# Nanobody mutants against an actinomycete HNH domain-containing protein

Target, an HNH domain-containing protein from Actinomycetes: MTAPSIWDEEFITNWDEPLTRVHVSGRSMGWCEWCGKEKASEKHHRINRSQGGKWHPANIIDLCSADHREVTVNPEWAQSVGLSIPGHPQISPSAVPVRNRPNRQPDLWLHDNYLPAGKNTR

Starting binder, a nanobody of 117 residues: QVQLVESGGGLVQPGGSLRLSCAASRSISSALMLGWYRQAPGKERESVASHIIRTPPWYADSVKGRFTISRDNAKNTVYLQMNSLKPEDTAVYYCTTLEDEDGDFSWGQGTQVTVSS

This is the structural model for those sequences.
């Protein structure tokens, strides 16, 4: 038997920035998770880091430059669609979907179950 | 950058099966993610299956139970087994890999799958 590969290691239970970046990229396959049409270029914290937002797949969304800019210049809109989450009261990011996405995309629920699969994932 | 070449597409009747292959120019054992997406003309691209290190394989709801992603590290090949094919599975299928946490994805040229009644 050969030595096990990284593919045989136990599932992630403790997230950090490098692991989160890999999993968010794998979830998005490199595409913006808002518009679905442009390459992602920014890993965006839904709860800001200064407000306790962590490197965790439920808190990080992959955005293209244009949509990342829109979150910055339109914070009330970003909150209304789940791209930003206030630090107070404390809310789990996995309880806040990204909704009303363009091009009839379904609501996006982000979980520590790795990839989005809606509310009925196992 | 890894070069990826998809193969195994073709014309198949509904209910049929195909196995797509994705040959990589370097070892896939060091890849962080292996995945398949598809795109039909005039439609948005759709992530179909992915397997990210240290997580279970993921499948889109539209293909769950019918498609299986797998790999053969000795052959540097990623597979997509597609069973119970439906006309709505008709698309160009693309393989992708991720080699580092912030690197660009590698993409293949795609292989056409046509399911016609």
């Amino acid at each position: 038997m050969t030595a096990p590969s990284i593919w045989d290691e136990e599932f992630i239970t403790n997230w950090d920035e490098p692991l989160t970046r890999v999993h968010v990229s794998g979830r998005s396959m490199g595409w913006c998770e808002w518009c679905g049409k442009e390459k992602a270029s920014e890993k965006h914290h839904r709860i800001n880091r200064s407000q306790g937002g962590k490197w965790h797949p439920a808190n990080i969304i992959d955005l293209c430059s244009a949509d990342h800019r829109e979150v910055t210049v339109n914070p009330e809109w970003a909150q209304s669609v789940g791209l930003s989450i206030p630090g107070h009261p404390q809310i789990s990011p996995s309880a806040v979907p990204v909704r009303n996405r363009p091009n009839r995309q379904p609501d996006l629920w982000l979980h520590d179950n790795y990839l989005p699969a809606g509310k009925n994932t196992r | 950058q890894v070069q990826l070449v998809e193969s195994g597409g073709g014309l198949v009747q509904p209910g049929g099966s195909l196995r797509l292959s994705c040959a990589a120019s370097r070892s896939i054992s060091s890849a962080l993610m292996l995945g398949w997406y598809r795109q039909a003309p005039g439609k948005e691209r759709e992530s179909v299956a992915s397997h990210i290190i240290r997580t279970p394989p993921w499948y889109a709801d539209s293909v769950k139970g019918r498609f299986t992603i797998s790999r053969d590290n000795a052959k540097n090949t990623v597979y997509l087994q597609m069973n119970s094919l439906k006309p709505e599975d008709t698309a160009v299928y693309y393989c992708t890999t991720l080699e580092d946490e912030d690197g660009d994805f590698s993409w293949g040229q795609g292989t056409q799958v046509t399911v016609s009644s």

Both chains are numbered sequentially, so the nanobody numbers do not follow an antibody scheme. HNH domains are best known from nucleases.

The site on the target combines two helical stretches with the loops around them. Ile6 and Trp7 lie on one, and Leu19 to Arg27 run along the other. Glu9 to Ile12, Met29 to Trp31 and Cys35 to Lys39 are loop residues. The surface is mixed: greasy at Trp7, Val22 and Met29, acidic at Glu9 and Glu10, basic at Arg21 and Lys37.

In the starting model, CDR1 and CDR2 of the nanobody cover Trp7 and the helix behind it. Arg54 in CDR2 pairs with the target's Glu9, and Phe105 in CDR3 sits over Ser25, Met29 and Gly30. Framework residues Glu44 and Arg45 reach the loop at Gly36 and Lys37.

Structures and binding effects on this page are all computational predictions; none has been measured. Each mutant is compared with the parent sequence, meaning the best design so far.

## 1. Phenylalanine in place of His51, tyrosine in place of Thr96

When you put phenylalanine in place of His51 and tyrosine in place of Thr96, predicted affinity for the target falls. In the parent sequence, His51 in CDR2 packs against the target's Trp7; Phe51 has no lasting contact. Tyr96 in CDR3 still reaches target Met29, as Thr96 does. The whole pose moves, and Leu34, Glu44 and Ser47 lose their contacts with Trp7, Lys37 and Met29. A new salt bridge from Asp104 to target Lys39 probably does not make up for these losses. The two replacements are not separated, and the parent sequence stays.

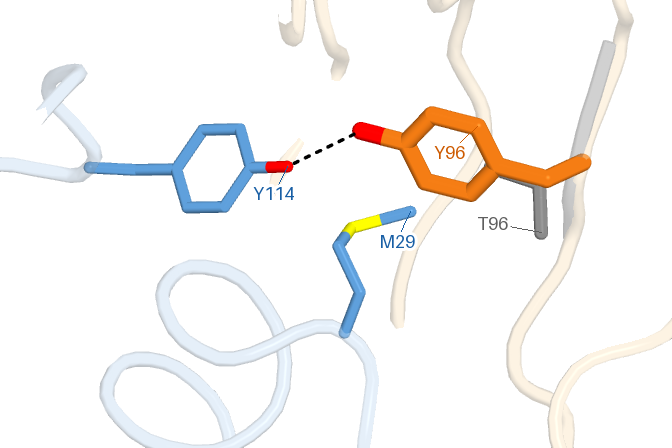
Tyrosine in place of Thr96 with target Met29 and Tyr114; old side chain gray, new one orange, target residues blue, and the old binder laid onto the new pose. These views use one predicted model apiece and draw its polar contacts as dashes; some don't hold up in repeat predictions, and the text doesn't count them.

## 2. Proline in place of Ser50, alanine in place of Pro56

Owing to proline in place of Ser50 and alanine in place of Pro56, the modelled complex weakens greatly. Ser50 makes only light contact with the target's Gly26 and Met29, while Pro56 packs on Phe11 and Tyr114, all from CDR2. The mutant has no reliable predicted placement, so its contacts cannot be read. Nor can the loss be assigned to either replacement. The parent sequence is kept.

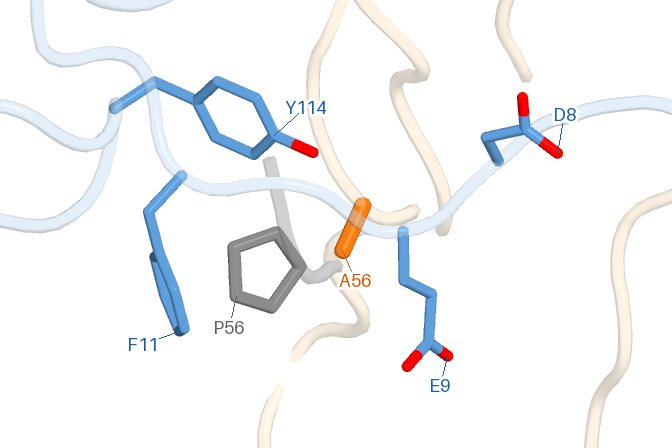
Alanine in place of Pro56, with target Asp8, Glu9, Phe11 and Tyr114.

## 3. Isoleucine in place of Leu34

The interaction made by the mutant with isoleucine in place of Leu34 is predicted to keep about the strength of the parent sequence. Leu34, in CDR1, packs on the target's Trp7, and Ile34 does so no longer. Elsewhere, Leu98 in CDR3 picks up packing on target Ser25. The two side chains are equally greasy and alike in size, which may be why so little changes. The replacement is not carried forward.

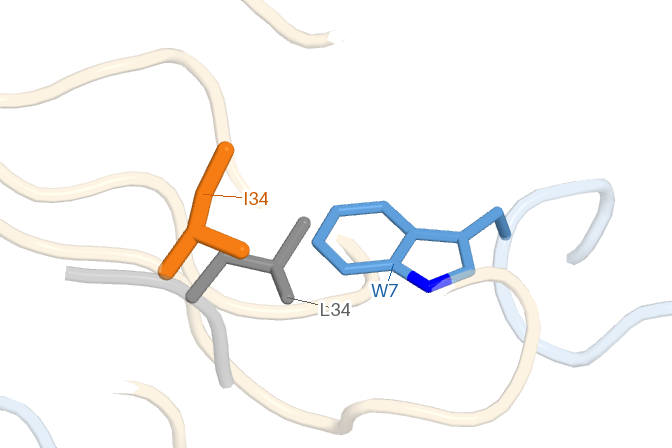
Isoleucine in place of Leu34, beside target Trp7.

## 4. Phenylalanine in place of Met33

When you put phenylalanine in place of Met33, predicted affinity for the target falls sharply. Met33 in CDR1 packs on the target's Gly26 and Met29, and Phe33 touches the same two residues. What disappears is the hydrogen bond from the framework's Arg45 to the backbone of target Gly36. The ring is bulkier and stiffer than methionine's chain, so crowding is a plausible cause, though the contacts do not prove it. Met33 stays.

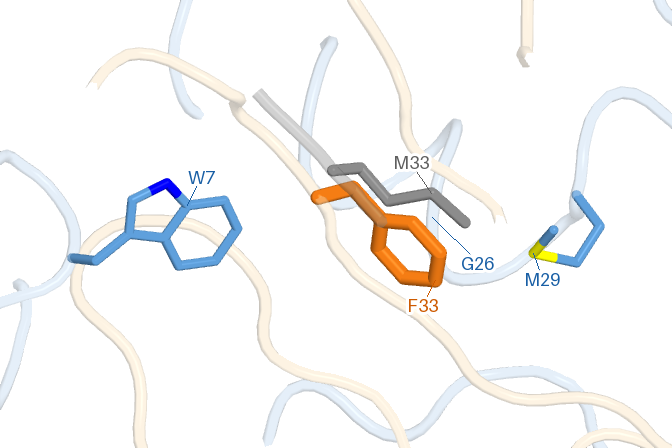
Phenylalanine in place of Met33, with target Trp7, Gly26 and Met29.

## 5. Tyrosine in place of His51, alanine in place of Thr55

Owing to tyrosine in place of His51 and alanine in place of Thr55, the complex is predicted to stay about as strong as before. Tyr51 packs on the target's Trp7 just as His51 does, and Ala55 still packs on target Tyr114. Asp104 also gains a salt bridge with target Lys39, with no visible benefit. Tyrosine, like histidine, is both aromatic and polar, which may help it stand in here. Neither replacement is carried forward.

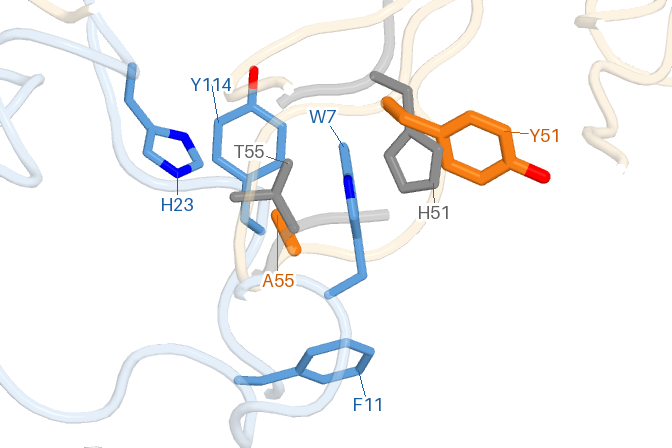
Tyrosine in place of His51 and alanine in place of Thr55, with target Trp7, Phe11, His23 and Tyr114.

## 6. Glutamate in place of Asp102

The interaction made by the mutant with glutamate in place of Asp102 is predicted to hold at about the strength of the parent sequence. This CDR3 position has no lasting contact with the target, before or after. The charge is the same and the side chain only slightly longer, so a near-neutral result is unsurprising. Asp102 remains.

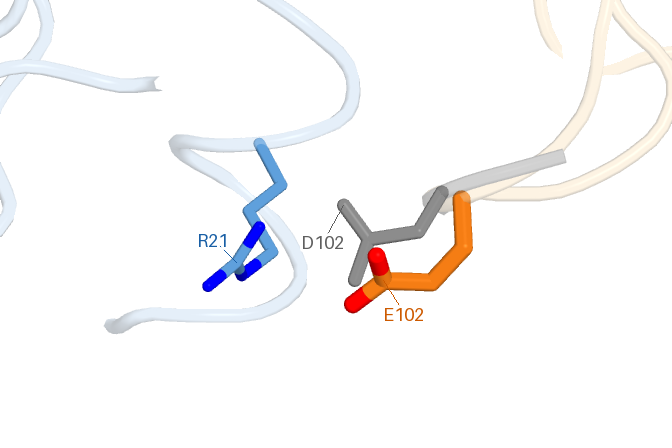
Glutamate in place of Asp102, with target Arg21.

## 7. Histidine in place of Phe105

When you put histidine in place of Phe105, predicted affinity for the target rises. Phe105 in CDR3 packs on the target's Ser25, Met29 and Gly30. His105 keeps all of that packing and adds hydrogen bonds to the backbone of Ser25 and Gly30. Next to it, Trp107 gains a hydrogen bond to the backbone of Met29 and packs on Gly30. Histidine is a flat ring that can also hydrogen-bond, which probably suits this spot better than a purely greasy one. His105 becomes part of the parent sequence.

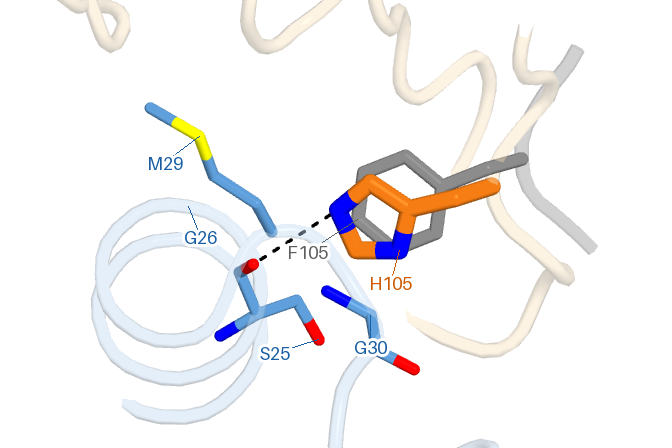
Histidine in place of Phe105, with target Ser25, Gly26, Met29 and Gly30.

## 8. Phenylalanine in place of Pro56

Owing to phenylalanine in place of Pro56, the modelled complex weakens. Pro56 in CDR2 packs on the target's Phe11 and Tyr114; Phe56 leaves both for Glu9 and Pro116. Its neighbour Arg54 loses the salt bridge with Glu9, though it gains backbone bonds to Ile6 and Glu10, and Ala31 loses its backbone bond to Trp7. The larger side chain probably disturbs the packing around it. Pro56 is retained.

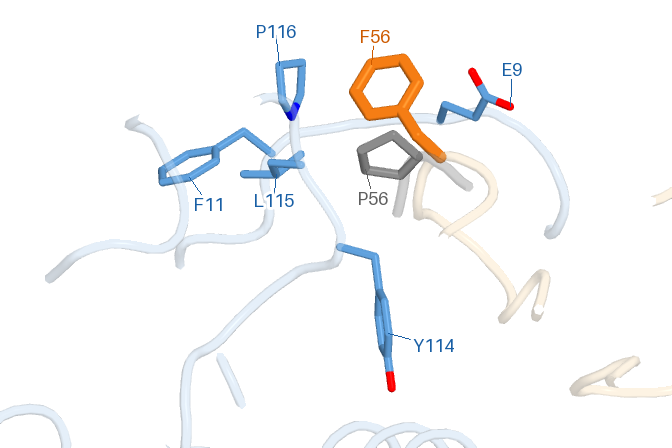
Phenylalanine in place of Pro56, with target Glu9, Phe11, Tyr114, Leu115 and Pro116.

## 9. Valine in place of Leu98

The interaction made by the mutant with valine in place of Leu98 is predicted to match the parent sequence closely. Leu98 in CDR3 lightly touches the target's Val22 and Ser25, and Val98 does the same. Around it, Tyr37 gains packing and a hydrogen bond to target Trp31, while Arg54 loses its bond to the backbone of Glu10 and Glu44 its packing on Asn103. Ile53 trades Val22 for Leu19. These gains and losses may roughly cancel. Leu98 stays.

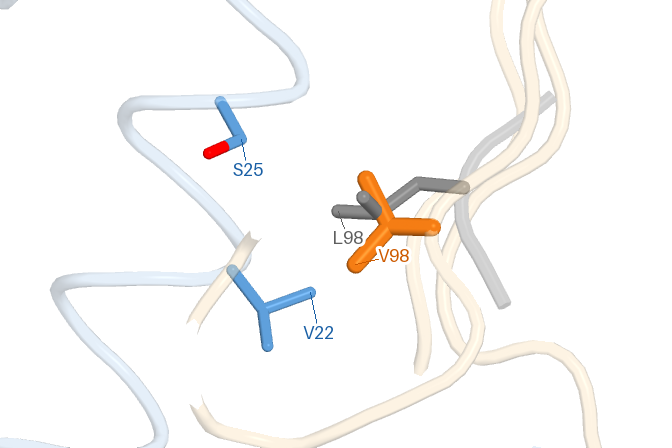
Valine in place of Leu98, with target Val22 and Ser25.

## 10. Glutamate in place of Arg54, asparagine in place of Thr55

When you put glutamate in place of Arg54 and asparagine in place of Thr55, predicted affinity for the target falls. Arg54 in CDR2 is heavily engaged: it has a salt bridge with the target's Glu9, a hydrogen bond to the backbone of Glu10 and a backbone pairing with Ile12. Glu54 holds none of these. A negative charge cannot pair with acidic Glu9, and may well be repelled by it. Asn55 swaps packing on Tyr114 for faint contacts nearby. The pose also moves, and His51 and Ala31 let go of Trp7. The replacements came together, so their shares are unknown. Both are dropped.

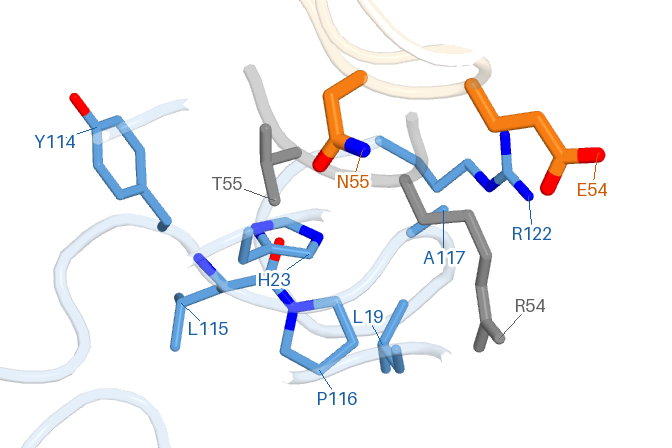
Glutamate in place of Arg54 and asparagine in place of Thr55, with target Leu19, His23, Tyr114, Leu115, Pro116, Ala117 and Arg122.

## 11. Methionine in place of Gly103

Owing to methionine in place of Gly103, the complex is predicted to strengthen. Gly103 in CDR3 has no side chain and no lasting contact with the target. Met103 packs on the target's Arg21 and Val22. A long, greasy side chain probably covers surface that glycine leaves open. The parent sequence now carries Met103 alongside His105.

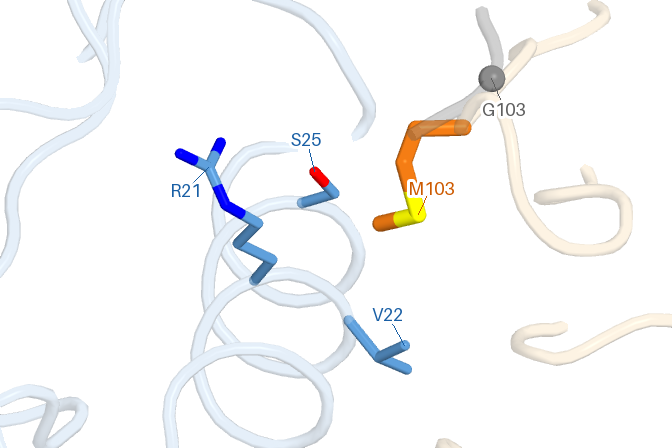
Methionine in place of Gly103, with target Arg21, Val22 and Ser25.

## 12. Tyrosine in place of Leu32

The interaction made by the mutant with tyrosine in place of Leu32 is predicted to lose strength against the parent sequence. Leu32 in CDR1 packs on the target's Val22. Tyr32 keeps that contact and adds Ile6, so on contacts alone it looks no poorer. The model gives no clear reason for the loss. Leu32 stays.

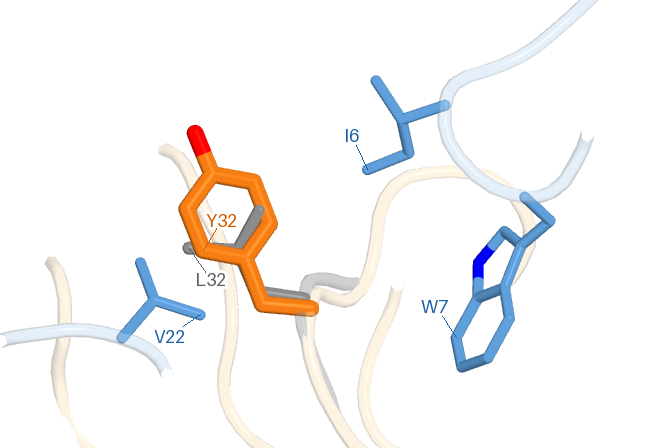
Tyrosine in place of Leu32, with target Ile6, Trp7 and Val22.

## 13. Arginine in place of Leu32, serine in place of Gly35

When you put arginine in place of Leu32 and serine in place of Gly35, predicted affinity for the target falls steeply. Arg32 packs on the target's Val22, as Leu32 does, and on Leu19 as well. Gly35, also in CDR1, brushes Met29; Ser35 has no lasting contact. The pose shifts, costing Glu44 its salt bridge with Lys37 and Arg45 its contacts with Trp31 and Gly36. Losing these framework contacts probably contributes, but neither replacement can be singled out. The parent sequence is unchanged.

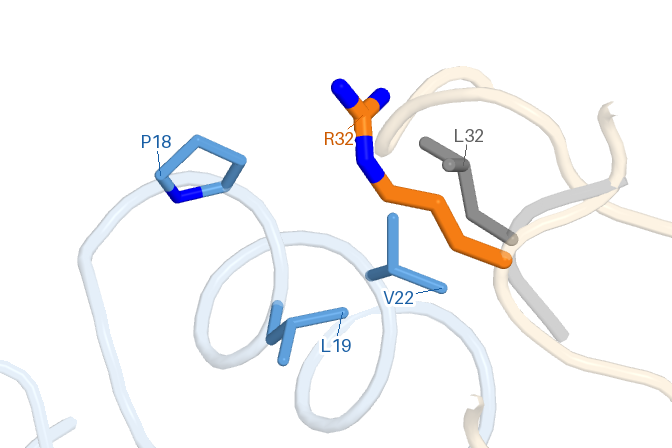
Arginine in place of Leu32, with target Pro18, Leu19 and Val22, and the old binder laid onto the new pose.

## 14. Alanine in place of Met33, alanine in place of Asp104

Owing to alanine in place of Met33 and alanine in place of Asp104, the modelled complex strengthens. Met33 packs on the target's Gly26 and Met29, whereas Ala33 only grazes Trp7 and Gly26. Position 104, in CDR3, has no lasting contact either way. The contacts therefore do not explain the gain, and the pair has not been split to show which replacement matters. Both enter the parent sequence.

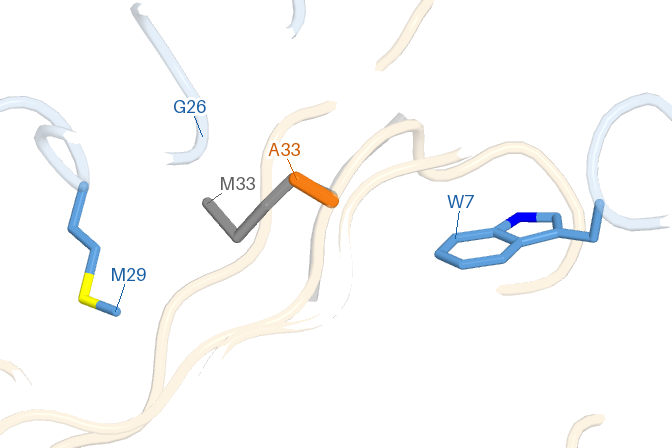
Alanine in place of Met33, with target Trp7, Gly26 and Met29.

## 15. Threonine in place of Ile53

The interaction made by the mutant with threonine in place of Ile53 is predicted to keep roughly the strength of the parent sequence. Ile53 in CDR2 packs on the target's Ile6, Trp7 and Val22. Thr53 holds on to Ile6 and Trp7 but gives up Val22. The two contacts that remain may be enough. Ile53 is kept.

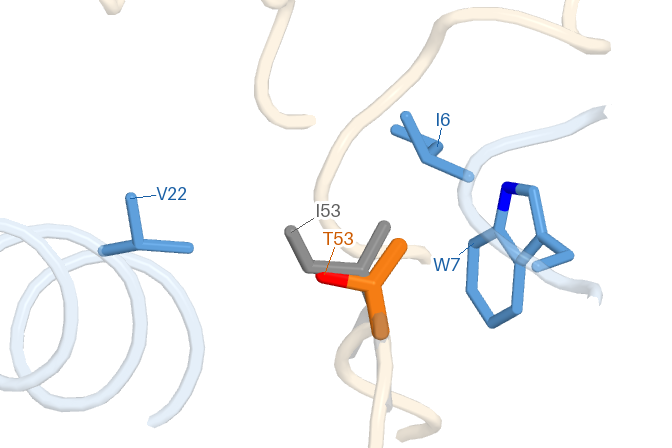
Threonine in place of Ile53, with target Ile6, Trp7 and Val22.

## 16. Glycine in place of Thr55

When you put glycine in place of Thr55, predicted affinity for the target falls. In the current parent sequence, Thr55 lightly touches the target's Phe11, Ile12 and His23; Gly55, without a side chain, touches only His23. Nearby, Ala31 loses its backbone bond to Trp7, Ile53 its packing on Trp7, and Arg54 its packing on Glu9. Ile52, Ile53 and Pro56 each gain a contact, but probably not enough to compensate. Thr55 stays.

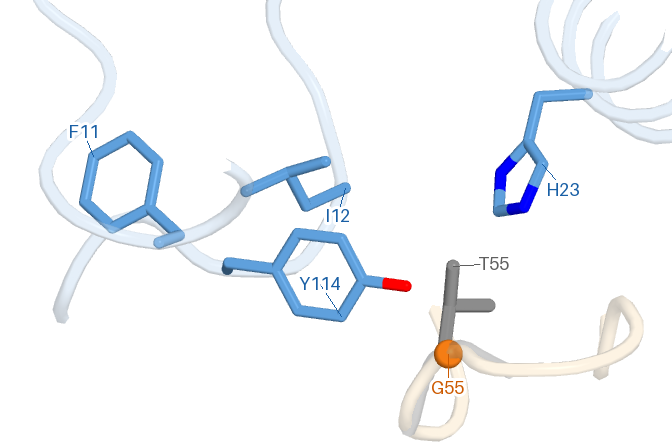
Glycine in place of Thr55, with target Phe11, Ile12, His23 and Tyr114.

## 17. Aspartate in place of Ser29

Owing to aspartate in place of Ser29, the complex is predicted to stay much as it was. Ser29 in CDR1 just grazes the target's Trp7, while Asp29 forms a hydrogen bond to target Ser5. Thr55 also gains packing on His23. The contacts do not show why these additions bring no clear gain. Ser29 remains.

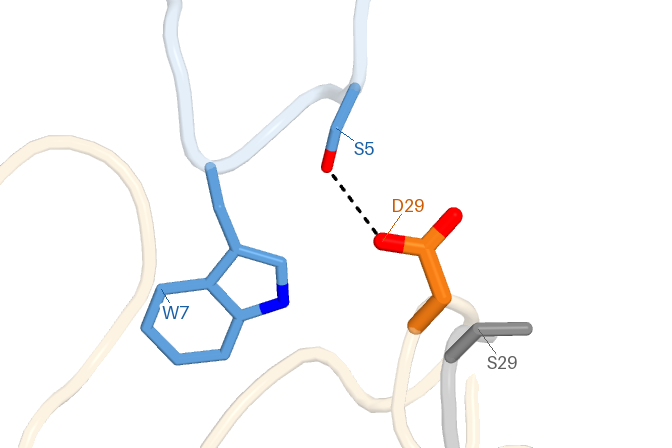
Aspartate in place of Ser29, with target Ser5 and Trp7.

## 18. Valine in place of Ile53

The interaction made by the mutant with valine in place of Ile53 is predicted to be about as strong as that of the parent sequence. Val53 keeps the packing on the target's Ile6 and Trp7 and loses Val22, just as Thr53 does. Arg54 adds packing on Ile6. The smaller side chain probably still covers enough of the Ile6 and Trp7 surface. Ile53 is retained.

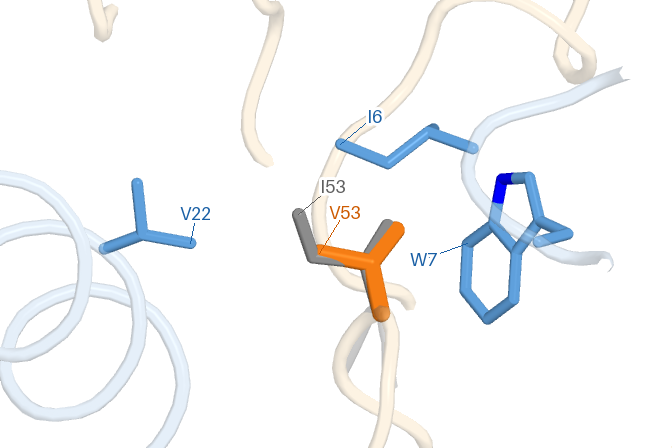
Valine in place of Ile53, with target Ile6, Trp7 and Val22.

## The final sequence

The best design is the parent sequence after mutant 14. It carries Ala33, Met103, Ala104 and His105, and its predicted binding is far better than that of the starting nanobody.

Final binder: QVQLVESGGGLVQPGGSLRLSCAASRSISSALALGWYRQAPGKERESVASHIIRTPPWYADSVKGRFTISRDNAKNTVYLQMNSLKPEDTAVYYCTTLEDEDMAHSWGQGTQVTVSS

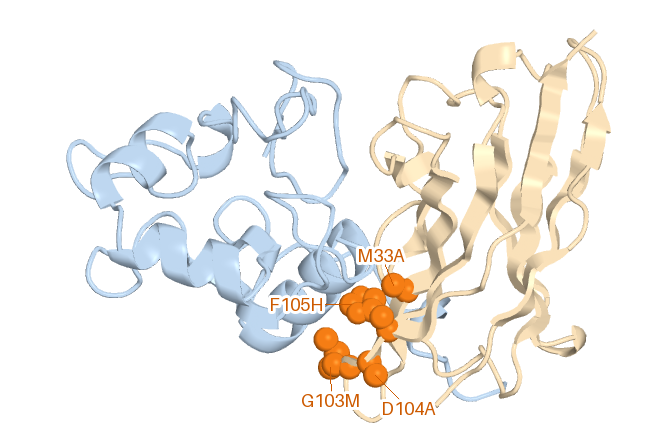
The whole final complex, target pale blue and binder pale orange, with the side chains that differ from the start as orange spheres.

## What this target wants from a binder

The predictions favor a CDR3 that combines greasy cover with hydrogen bonding. Position 103 favors a long, greasy side chain over Arg21 and Val22 of the target. Position 105 favors a ring that also hydrogen-bonds to the backbone at Ser25 and Gly30, as histidine does.

In CDR2, the model supports keeping Arg54 opposite the target's acidic Glu9. Reversing its charge goes with a loss, though Thr55 changed at the same time. Position 53 needs only a modest side chain that covers Ile6 and Trp7: isoleucine, valine and threonine score alike in prediction. At 51, histidine and tyrosine both pack on Trp7; phenylalanine does not, in a mutant that also changed Thr96. Thr55 is better not cut back to glycine, while alanine is tolerated alongside Tyr51. Pro56 is best left alone: phenylalanine weakens the modelled complex, and alanine was tried only together with a proline at 50.

In CDR1, leucine is the safest choice at 32, since tyrosine is worse and arginine, paired with Ser35, much worse. Position 33 disfavors phenylalanine. Alanine there belongs to an improved pair, but its own share is unknown.

On the framework, Glu44 and Arg45 are worth protecting for their contacts with Lys37, Trp31 and Gly36, which are lost in several of the weaker mutants. More contacts do not guarantee a better prediction, as Tyr32 and Asp29 show. The changes most worth avoiding are bulk in tight places and replacements that shift the whole pose.